User: The target is the sulfur reduction protein DsrE from Nitrospirota. Where does this nanobody sit on it?

Target sequence: MKTLFLISSAPDTTEFRTAYRTAREMHADVCLLQSAVYASRGLDDKGLFVMSDDMHLRGIGNEETTATVIDYNRLVDMLTEADKVIGIF

Starting nanobody: QVQLQESGGGLVQAGGSLRLSCAASGSSIINSVVGWYRQAPGKQREFVAISKNEIKLYAGSVKGRFTISRDNAKNTVYLQMNSLEPEDTAVYYCNVKSKPGNYWGQGTQVTVSA

This is the structural model for those sequences.
């Protein structure tokens, strides 16, 4: 079973911390959206994806993260391939 | 195998509303990723909204103004567009993606006048 977590909560929230920990324990992929993209600066984990548009809107350059920077075409592919999608908004 | 037909576009003044429809035939879209994209003249096609099951995602420029929805019984996807701005002027395309298939509609023109 392939699970994908979508997290949009700010990194300093309980929602973010709990969701991210759970995803890591499950070895699930994580895609960071909206305010969650600020976490991309501090995380160096495999299976971590970050939305380019949300980074751009917040002034975060691609060089500031080791996460895989993706666009919505890639996100749609990931959503299509996932068996389960969990959204933390 | 999936045919998509968009409708509901037209000319509207800024601040107005439109509801786009995308009727799917051939196969059920209930388990598919459905979405709306738009292309303004001279620009690349850009993401507007997507939905899978209960998950709905929107481009930042339309969040709070646009709502994607679907009616599985009618095999139809909708985009409710409120508080329209001239910058929303574009051809809007419906997209349905499943594991074996990726289907696009022909597009419907939306024009928002100042």
């Amino acid at each position: 079973m392939k699970t994908l977590f979508l997290i949009s909560s700010a990194p300093d929230t309980t929602e973010f911390r709990t969701a991210y920990r759970t995803a890591r324990e499950m070895h699930a992929d994580v895609c960071l959206l909206q305010s969650a993209v600020y976490a991309s600066r501090g995380l160096d984990d495999k299976g971590l994806f970050v939305m380019s548009d949300d980074m751009h809107l917040r002034g975060i350059g691609n060089e500031e993260t080791t996460a895989t920077v993706i666009d919505y075409n890639r996100l749609v592919d990931m959503l299509t391939e996932a068996d389960k999608v969990i959204g933390i908004f | 195998q999936v045919q998509l037909q968009e409708s509901g576009g037209g000319l509207v003044q800024a601040g107005g509303s439109l509801r786009l429809s995308c009727a799917a035939s051939g196969s059920s879209i209930i388990n598919s990723v459905v979405g709306w994209y738009r292309q303004a003249p001279g620009k690349q096609r850009e993401f507007v909204a997507i939905s899978k099951n209960e998950i709905k995602l929107y481009a930042g420029s339309v969040k709070g103004r646009f709502t994607i929805s679907r009616d599985n019984a009618k095999n139809t996807v909708y985009l409710q567009m409120n508080s329209l701005e001239p910058e929303d002027t574009a051809v809007y395309y419906c997209n349905v993606k499943s594991k074996p298939g990726n289907y696009w509609g022909q597009g419907t023109q939306v024009t928002v006048s100042a």

Reply: The site combines a helical stretch, including target Y72, V76, D77, L79 and T80, with strand and loop residues such as L33, Q34 and F89. All structures and binding effects here are computed, not measured. Numbering runs sequentially along each chain, not by an antibody scheme. Each variant is compared with the parent sequence, meaning the best design so far.

User: Binder V33 in CDR1 touches target V76, L79 and T80, and I55 in CDR2 touches target F89. What happens to binding with V33M/I55M?

Reply: It is predicted to weaken. M33 loses target V76, M55 trades target F89 for L6, L79 and V85, and binder K97 loses its salt bridge to target D77. The longer methionines may shift the fit.

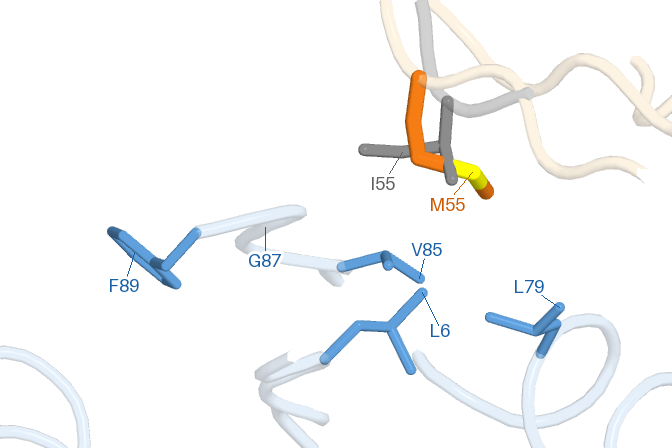
I55M near target L6, L79, V85 and F89, with the old side chain gray, the new one orange and target residues blue. These views use one predicted model apiece and draw its polar contacts as dashes; the text counts only contacts that most of the models share.

User: Binder K52 in CDR2 hydrogen-bonds to the backbone of target L79 and A82, while K99 in CDR3 lies against target T80 and E81. Would binding suffer with K52F/K99T?

Reply: Yes, predicted binding suffers. F52 touches target L79 without either hydrogen bond, and T99 only grazes target T80. Phenylalanine's side chain has no donor, which may account for part of the loss.

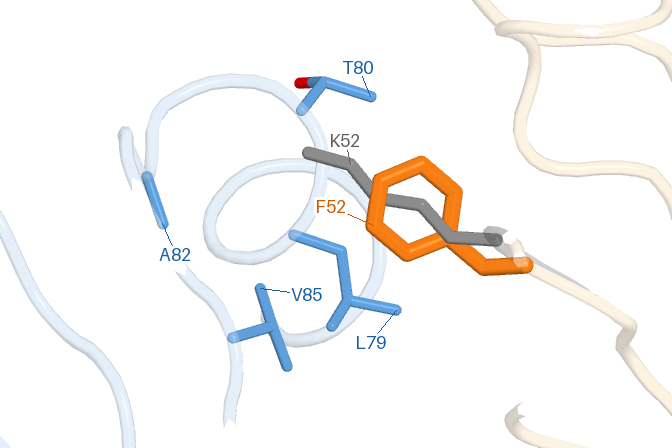
K52F beside target L79, T80, A82 and V85.

User: In CDR2, binder I50 meets target V76, and L57 meets target L33 and F89. Does V33K/I50Y/L57M, which also changes V33 against the helix, undermine the parent sequence?

Reply: Yes, severely, in the prediction. No reliable pose emerges, so contacts cannot explain it. A charge and a bulky ring may be hard to fit against nonpolar helix residues.

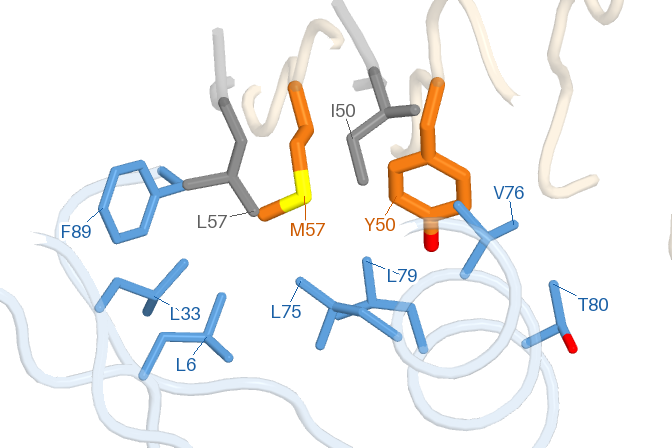
L57M and I50Y near target L33, V76, L79 and F89.

User: What happens with I50F/K52R/K99S? Those binder positions currently reach target V76, the L79 and A82 backbone, and T80 and E81, respectively.

Reply: Modelled binding gets weaker. F50 spreads over target L75, V76 and L79, and R52 keeps both backbone bonds while adding one to target D83. S99, however, merely brushes target T80. Losing the lysine's contacts may outweigh the gains, though no mutation is isolated.

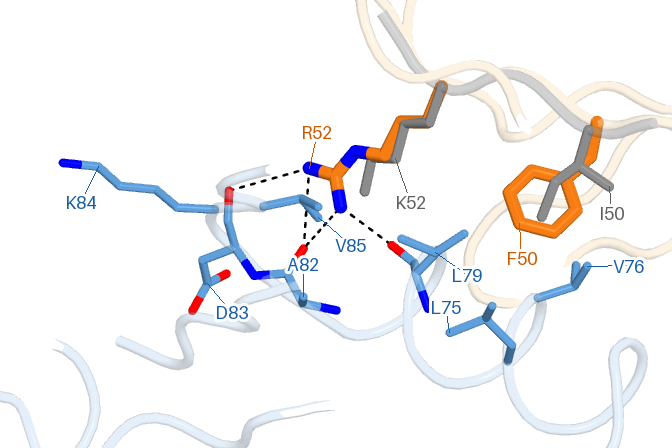
K52R and I50F with target L75, V76, L79, A82 and D83.

User: Binder K97 in CDR3 rests on target V76 and T80 and pairs with D77. Would binding suffer with L57F/K97Y/K99L, which also replaces the side chains against target L33, F89 and E81?

Reply: Yes, it is expected to suffer greatly, and the nanobody cannot be placed with confidence. Removing both lysines near acidic target D77 and E81 plausibly spoils a polar match.

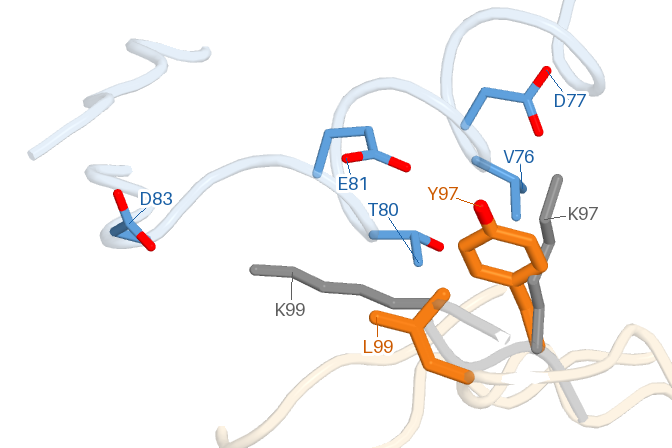
K97Y and K99L, laid onto the earlier design's pose, near target D77, T80 and E81.

User: Does I55L/K97F undermine what binder I55 does at target F89 and K97 does at target V76, D77 and T80?

Reply: Yes, computed binding falls sharply, with no dependable pose. A ring at binder 97 again accompanies a large loss, perhaps because it suits target D77 poorly, but I55L could contribute.

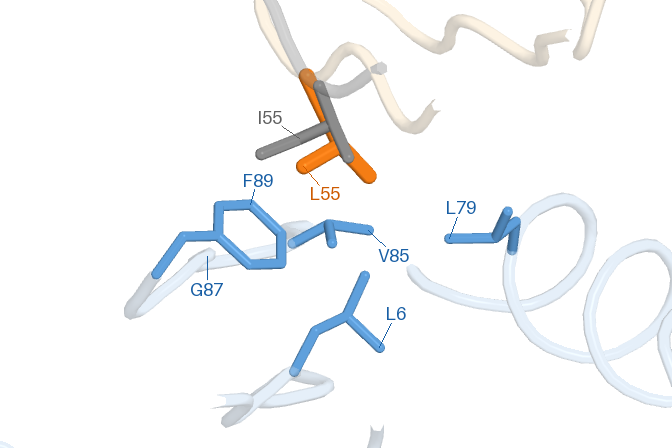
I55L near target L6, V85 and F89.

User: What happens with I50W/K52M, at the binder residues touching target V76 and bonding to the L79 and A82 backbone?

Reply: Binding is predicted to get much weaker. The placement is too uncertain to read contacts from. Tryptophan may be too large, and methionine cannot donate lysine's hydrogen bonds.

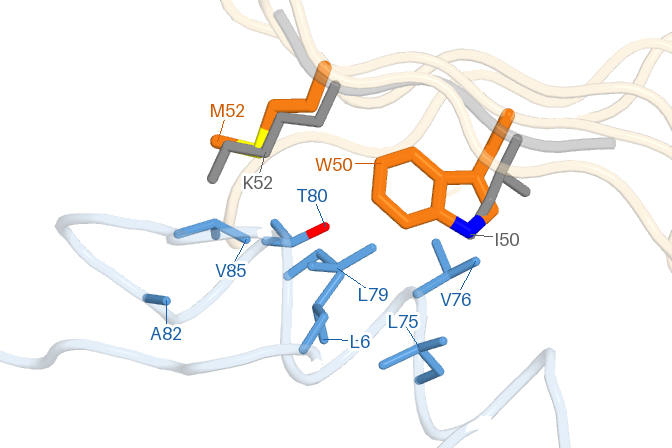
I50W and K52M near target V76, L79 and A82.

User: Binder L57 touches target L33 and F89, K97 pairs with target D77, and S98 in CDR3 grazes target T80. Would binding suffer with L57V/K97I/S98T?

Reply: Yes, the prediction is weaker. V57 makes only glancing contacts and T98 no steady ones, while I97 keeps target V76 and T80 but gives up the salt bridge. Looser packing and the lost polar partner may both matter.

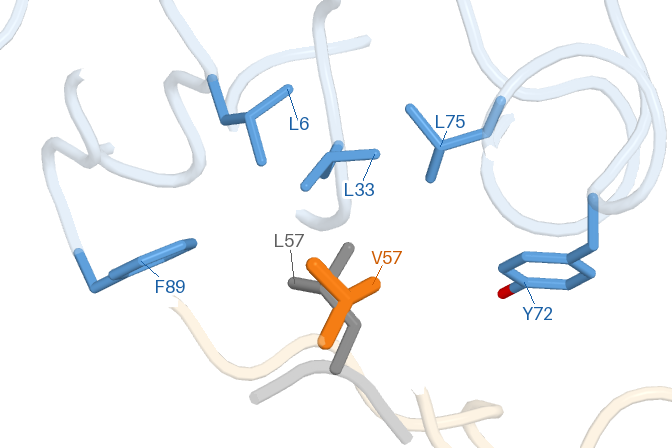
L57V among target L6, L33, Y72, L75 and F89.

User: Binder I55 leans on target F89, and Y58 in CDR2 just reaches target Y72. Does I55R/Y58R undermine the parent sequence?

Reply: Yes, by a large predicted margin. R55 retains target F89 and bonds to the G87 backbone, while R58 has no lasting contact. The new bond may not repay the cost of putting a charge in nonpolar surroundings.

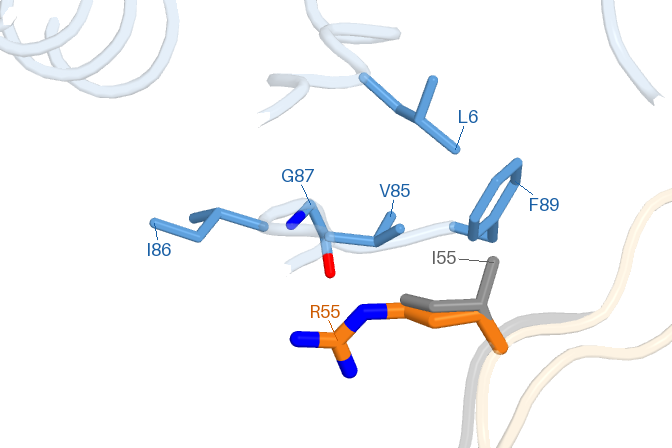
I55R beside target V85, G87 and F89.

User: Binder N53 in CDR2 has no steady contact, and I55 touches target F89. What happens with N53Q/I55V?

Reply: Predicted binding improves, and this becomes the parent sequence. Q53 hydrogen-bonds to the backbone of target D83 and V85, and V55 nestles against target V85 and F89. Glutamine's extra reach and valine's smaller size may work together.

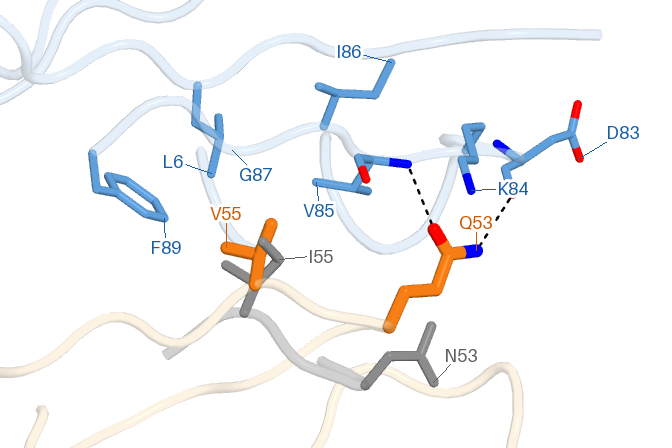
I55V and N53Q with target D83, V85 and F89.

User: Binder L57 now touches target L6, L33 and F89, while S28 in CDR1 has no steady contact. Would binding suffer with S28T/L57F?

Reply: Yes, modelled binding declines. T28 stays out of contact, and F57 keeps target L33 but exchanges L6 and F89 for Y72 and L75. The ring may settle in a less useful position.

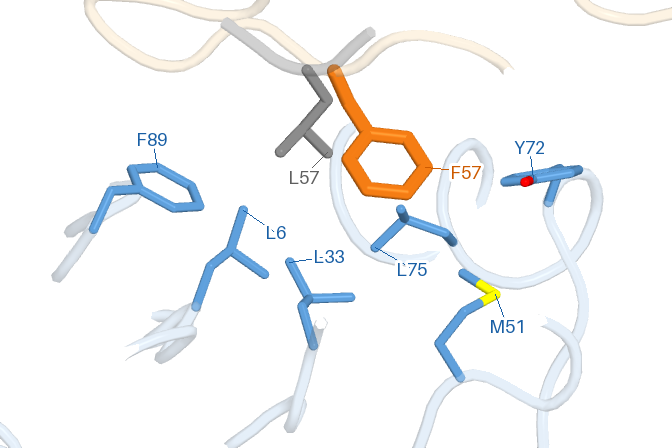
L57F among target L6, L33, Y72, L75 and F89.

User: Does L57F/N102S undermine the parent sequence? It changes that same binder leucine plus N102, a CDR3 residue without steady contact.

Reply: Yes, heavily, according to the prediction. S102 makes no lasting contact, yet F57 keeps target L6, L33 and F89 and adds L75 and L79. The contacts do not explain this loss.

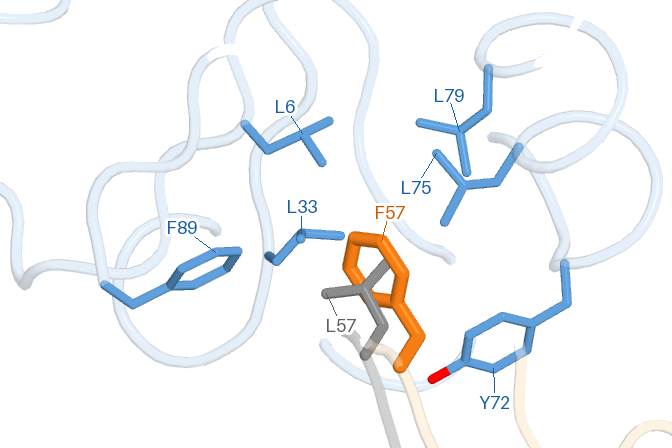
L57F with target L6, L33, L75, L79 and F89.

User: What happens with L57D/S98N, given binder L57's nonpolar contacts and S98's light touch on target T80?

Reply: Nothing really; predicted binding is roughly unchanged, and the parent sequence stays. D57 hydrogen-bonds to target Q34 and Y72, binder Y58 gains a backbone bond to target Y72, and N98 still grazes target T80. Polar bonds may compensate for the lost packing.

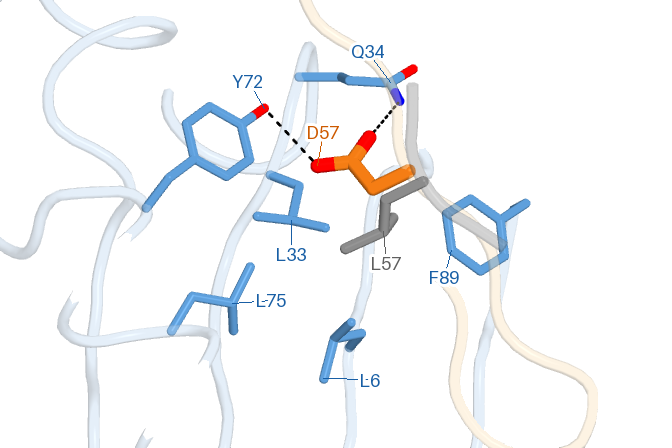
L57D near target L33, Q34, Y72 and F89.

User: Would binding suffer with L57F/Y58H? Binder L57 sits against target L6, L33 and F89, and Y58 skims target Y72.

Reply: No, it is actually predicted to improve, so both mutations join the parent sequence. F57 contacts target L33, Q34 and F89, and H58 bonds through its backbone to target Q34. Binder I50 shifts from target V76 to L75, and Q53 loses its bond to target D83. Since L57F fares poorly with other partners, its value seems to depend on its neighbor.

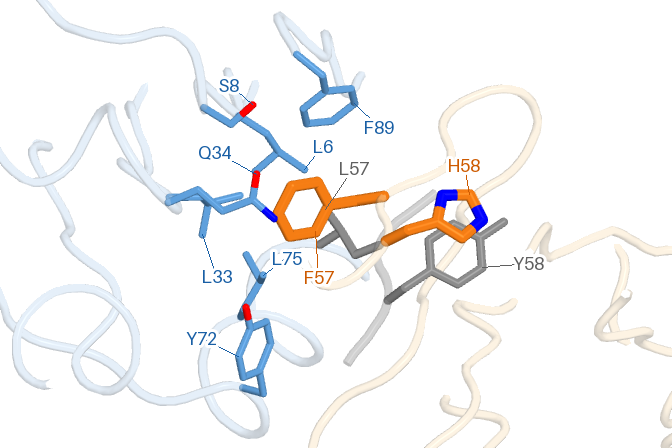
L57F and Y58H with target L33, Q34, Y72 and F89.

User: Binder V55 touches target V85 and F89, and F57 touches target L33, Q34 and F89. Does reverting them with V55I/F57L undermine the parent sequence?

Reply: Yes, expected binding drops steeply. I55 keeps the same partners, but L57 retains only target F89, and binder H58 loses its bond to target Q34. This suggests H58 needs the surrounding side chains to position it.

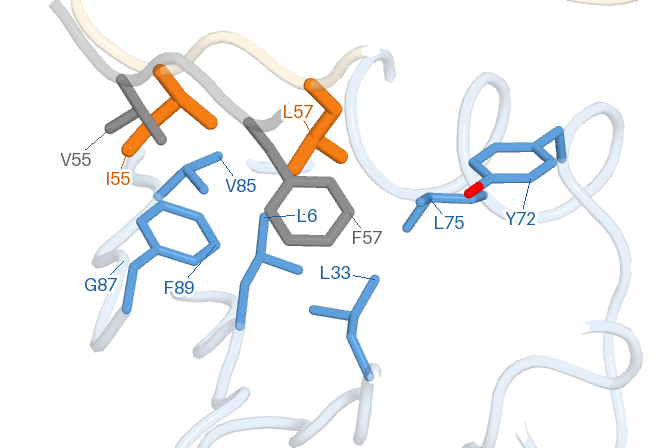
F57L and V55I near target L33, V85 and F89.

User: Binder I50 touches target L75 and L79, while A59 in CDR2 and S98 brush target Q34 and T80, respectively. What happens with I50L/A59Y/S98I?

Reply: Computed binding gets much weaker. L50 loses target L75, Y59 only skims target Y72, and I98 has no steady contact. Binder K99 gains a salt bridge to target E81, apparently too little to offset a poorer fit.

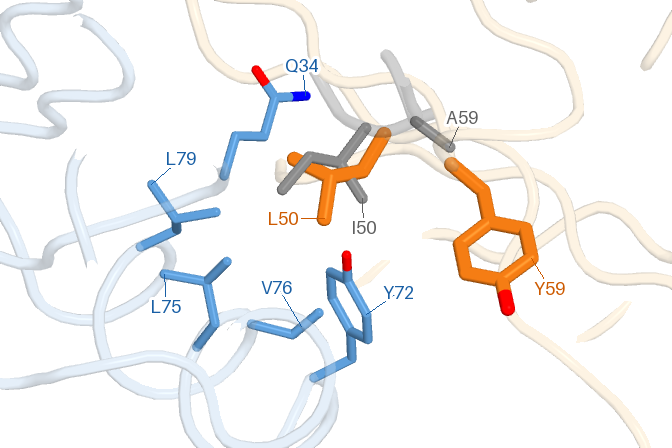
I50L and A59Y near target Q34, Y72, L75 and L79.

User: Binder K56 in CDR2 grazes target F89, K97 touches target V76 and T80 and pairs with D77, and N102 has no steady contact. Would binding suffer with K56Q/K97Q/N102S?

Reply: No, predicted binding improves, and all three enter the parent sequence. Q97 keeps target V76 and hydrogen-bonds to D77 and T80, and binder Q53 regains its bond to target D83. Q56 and S102 remain peripheral. Glutamine's bonds may replace the salt bridge well, though the gain belongs to the combination.

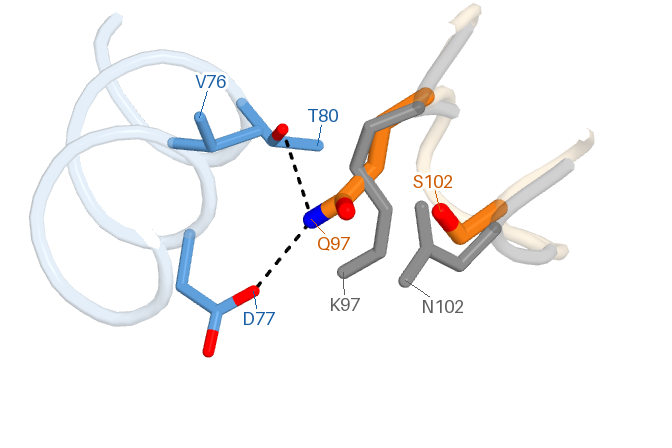
K97Q and N102S with target V76, D77 and T80.

User: Does V33L/F57I undermine what binder V33 does at target V76, L79 and T80, and F57 at target L33, Q34 and F89?

Reply: Yes, the predicted loss is large. Binder L33 loses target T80, and I57 touches only target L6 and L33. Binder H58 and Q97 lose their hydrogen bonds, although polar contacts appear elsewhere. The altered shapes may displace both loops.

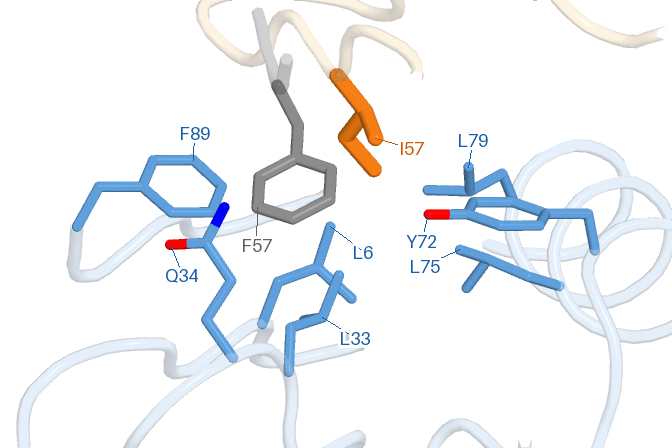
F57I among target L6, L33, Q34 and F89.

User: Which design comes out best overall?

Reply: The one carrying N53Q/I55V/K56Q/L57F/Y58H/K97Q/N102S. It is predicted to bind far better than the start, with a confidently modelled interface.

Final sequence: QVQLQESGGGLVQAGGSLRLSCAASGSSIINSVVGWYRQAPGKQREFVAISKQEVQFHAGSVKGRFTISRDNAKNTVYLQMNSLEPEDTAVYYCNVQSKPGSYWGQGTQVTVSA

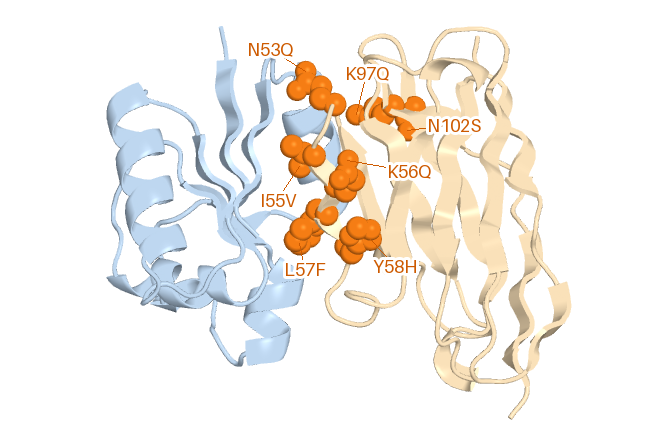
The final complex, with the target pale blue, the binder pale orange and side chains that differ from the start as orange spheres.

User: What does this target want from a binder?

Reply: Against the target helix, the predictions favor modest nonpolar side chains at binder V33 and I50, with framework F47 on target Y72. They favor hydrogen-bond donors with reach, binder K52 and Q53, for the backbone of target L79, A82 and D83, and a compact V55 against target V85 and F89.

Around target L33, Q34 and F89, they favor binder F57 together with H58, although a variant with aspartate at 57 keeps pace with leucine. Near target D77, T80 and E81, they favor long polar side chains, binder Q97 and K99.

The variants predicted to fare worse suggest avoiding larger residues at binder 33 and 50, nonpolar ones at 52, long or charged ones at 55, aromatic or purely nonpolar ones at 97, and removal of K99. These lessons all come from combined mutations, and added contacts alone do not ensure better predicted binding.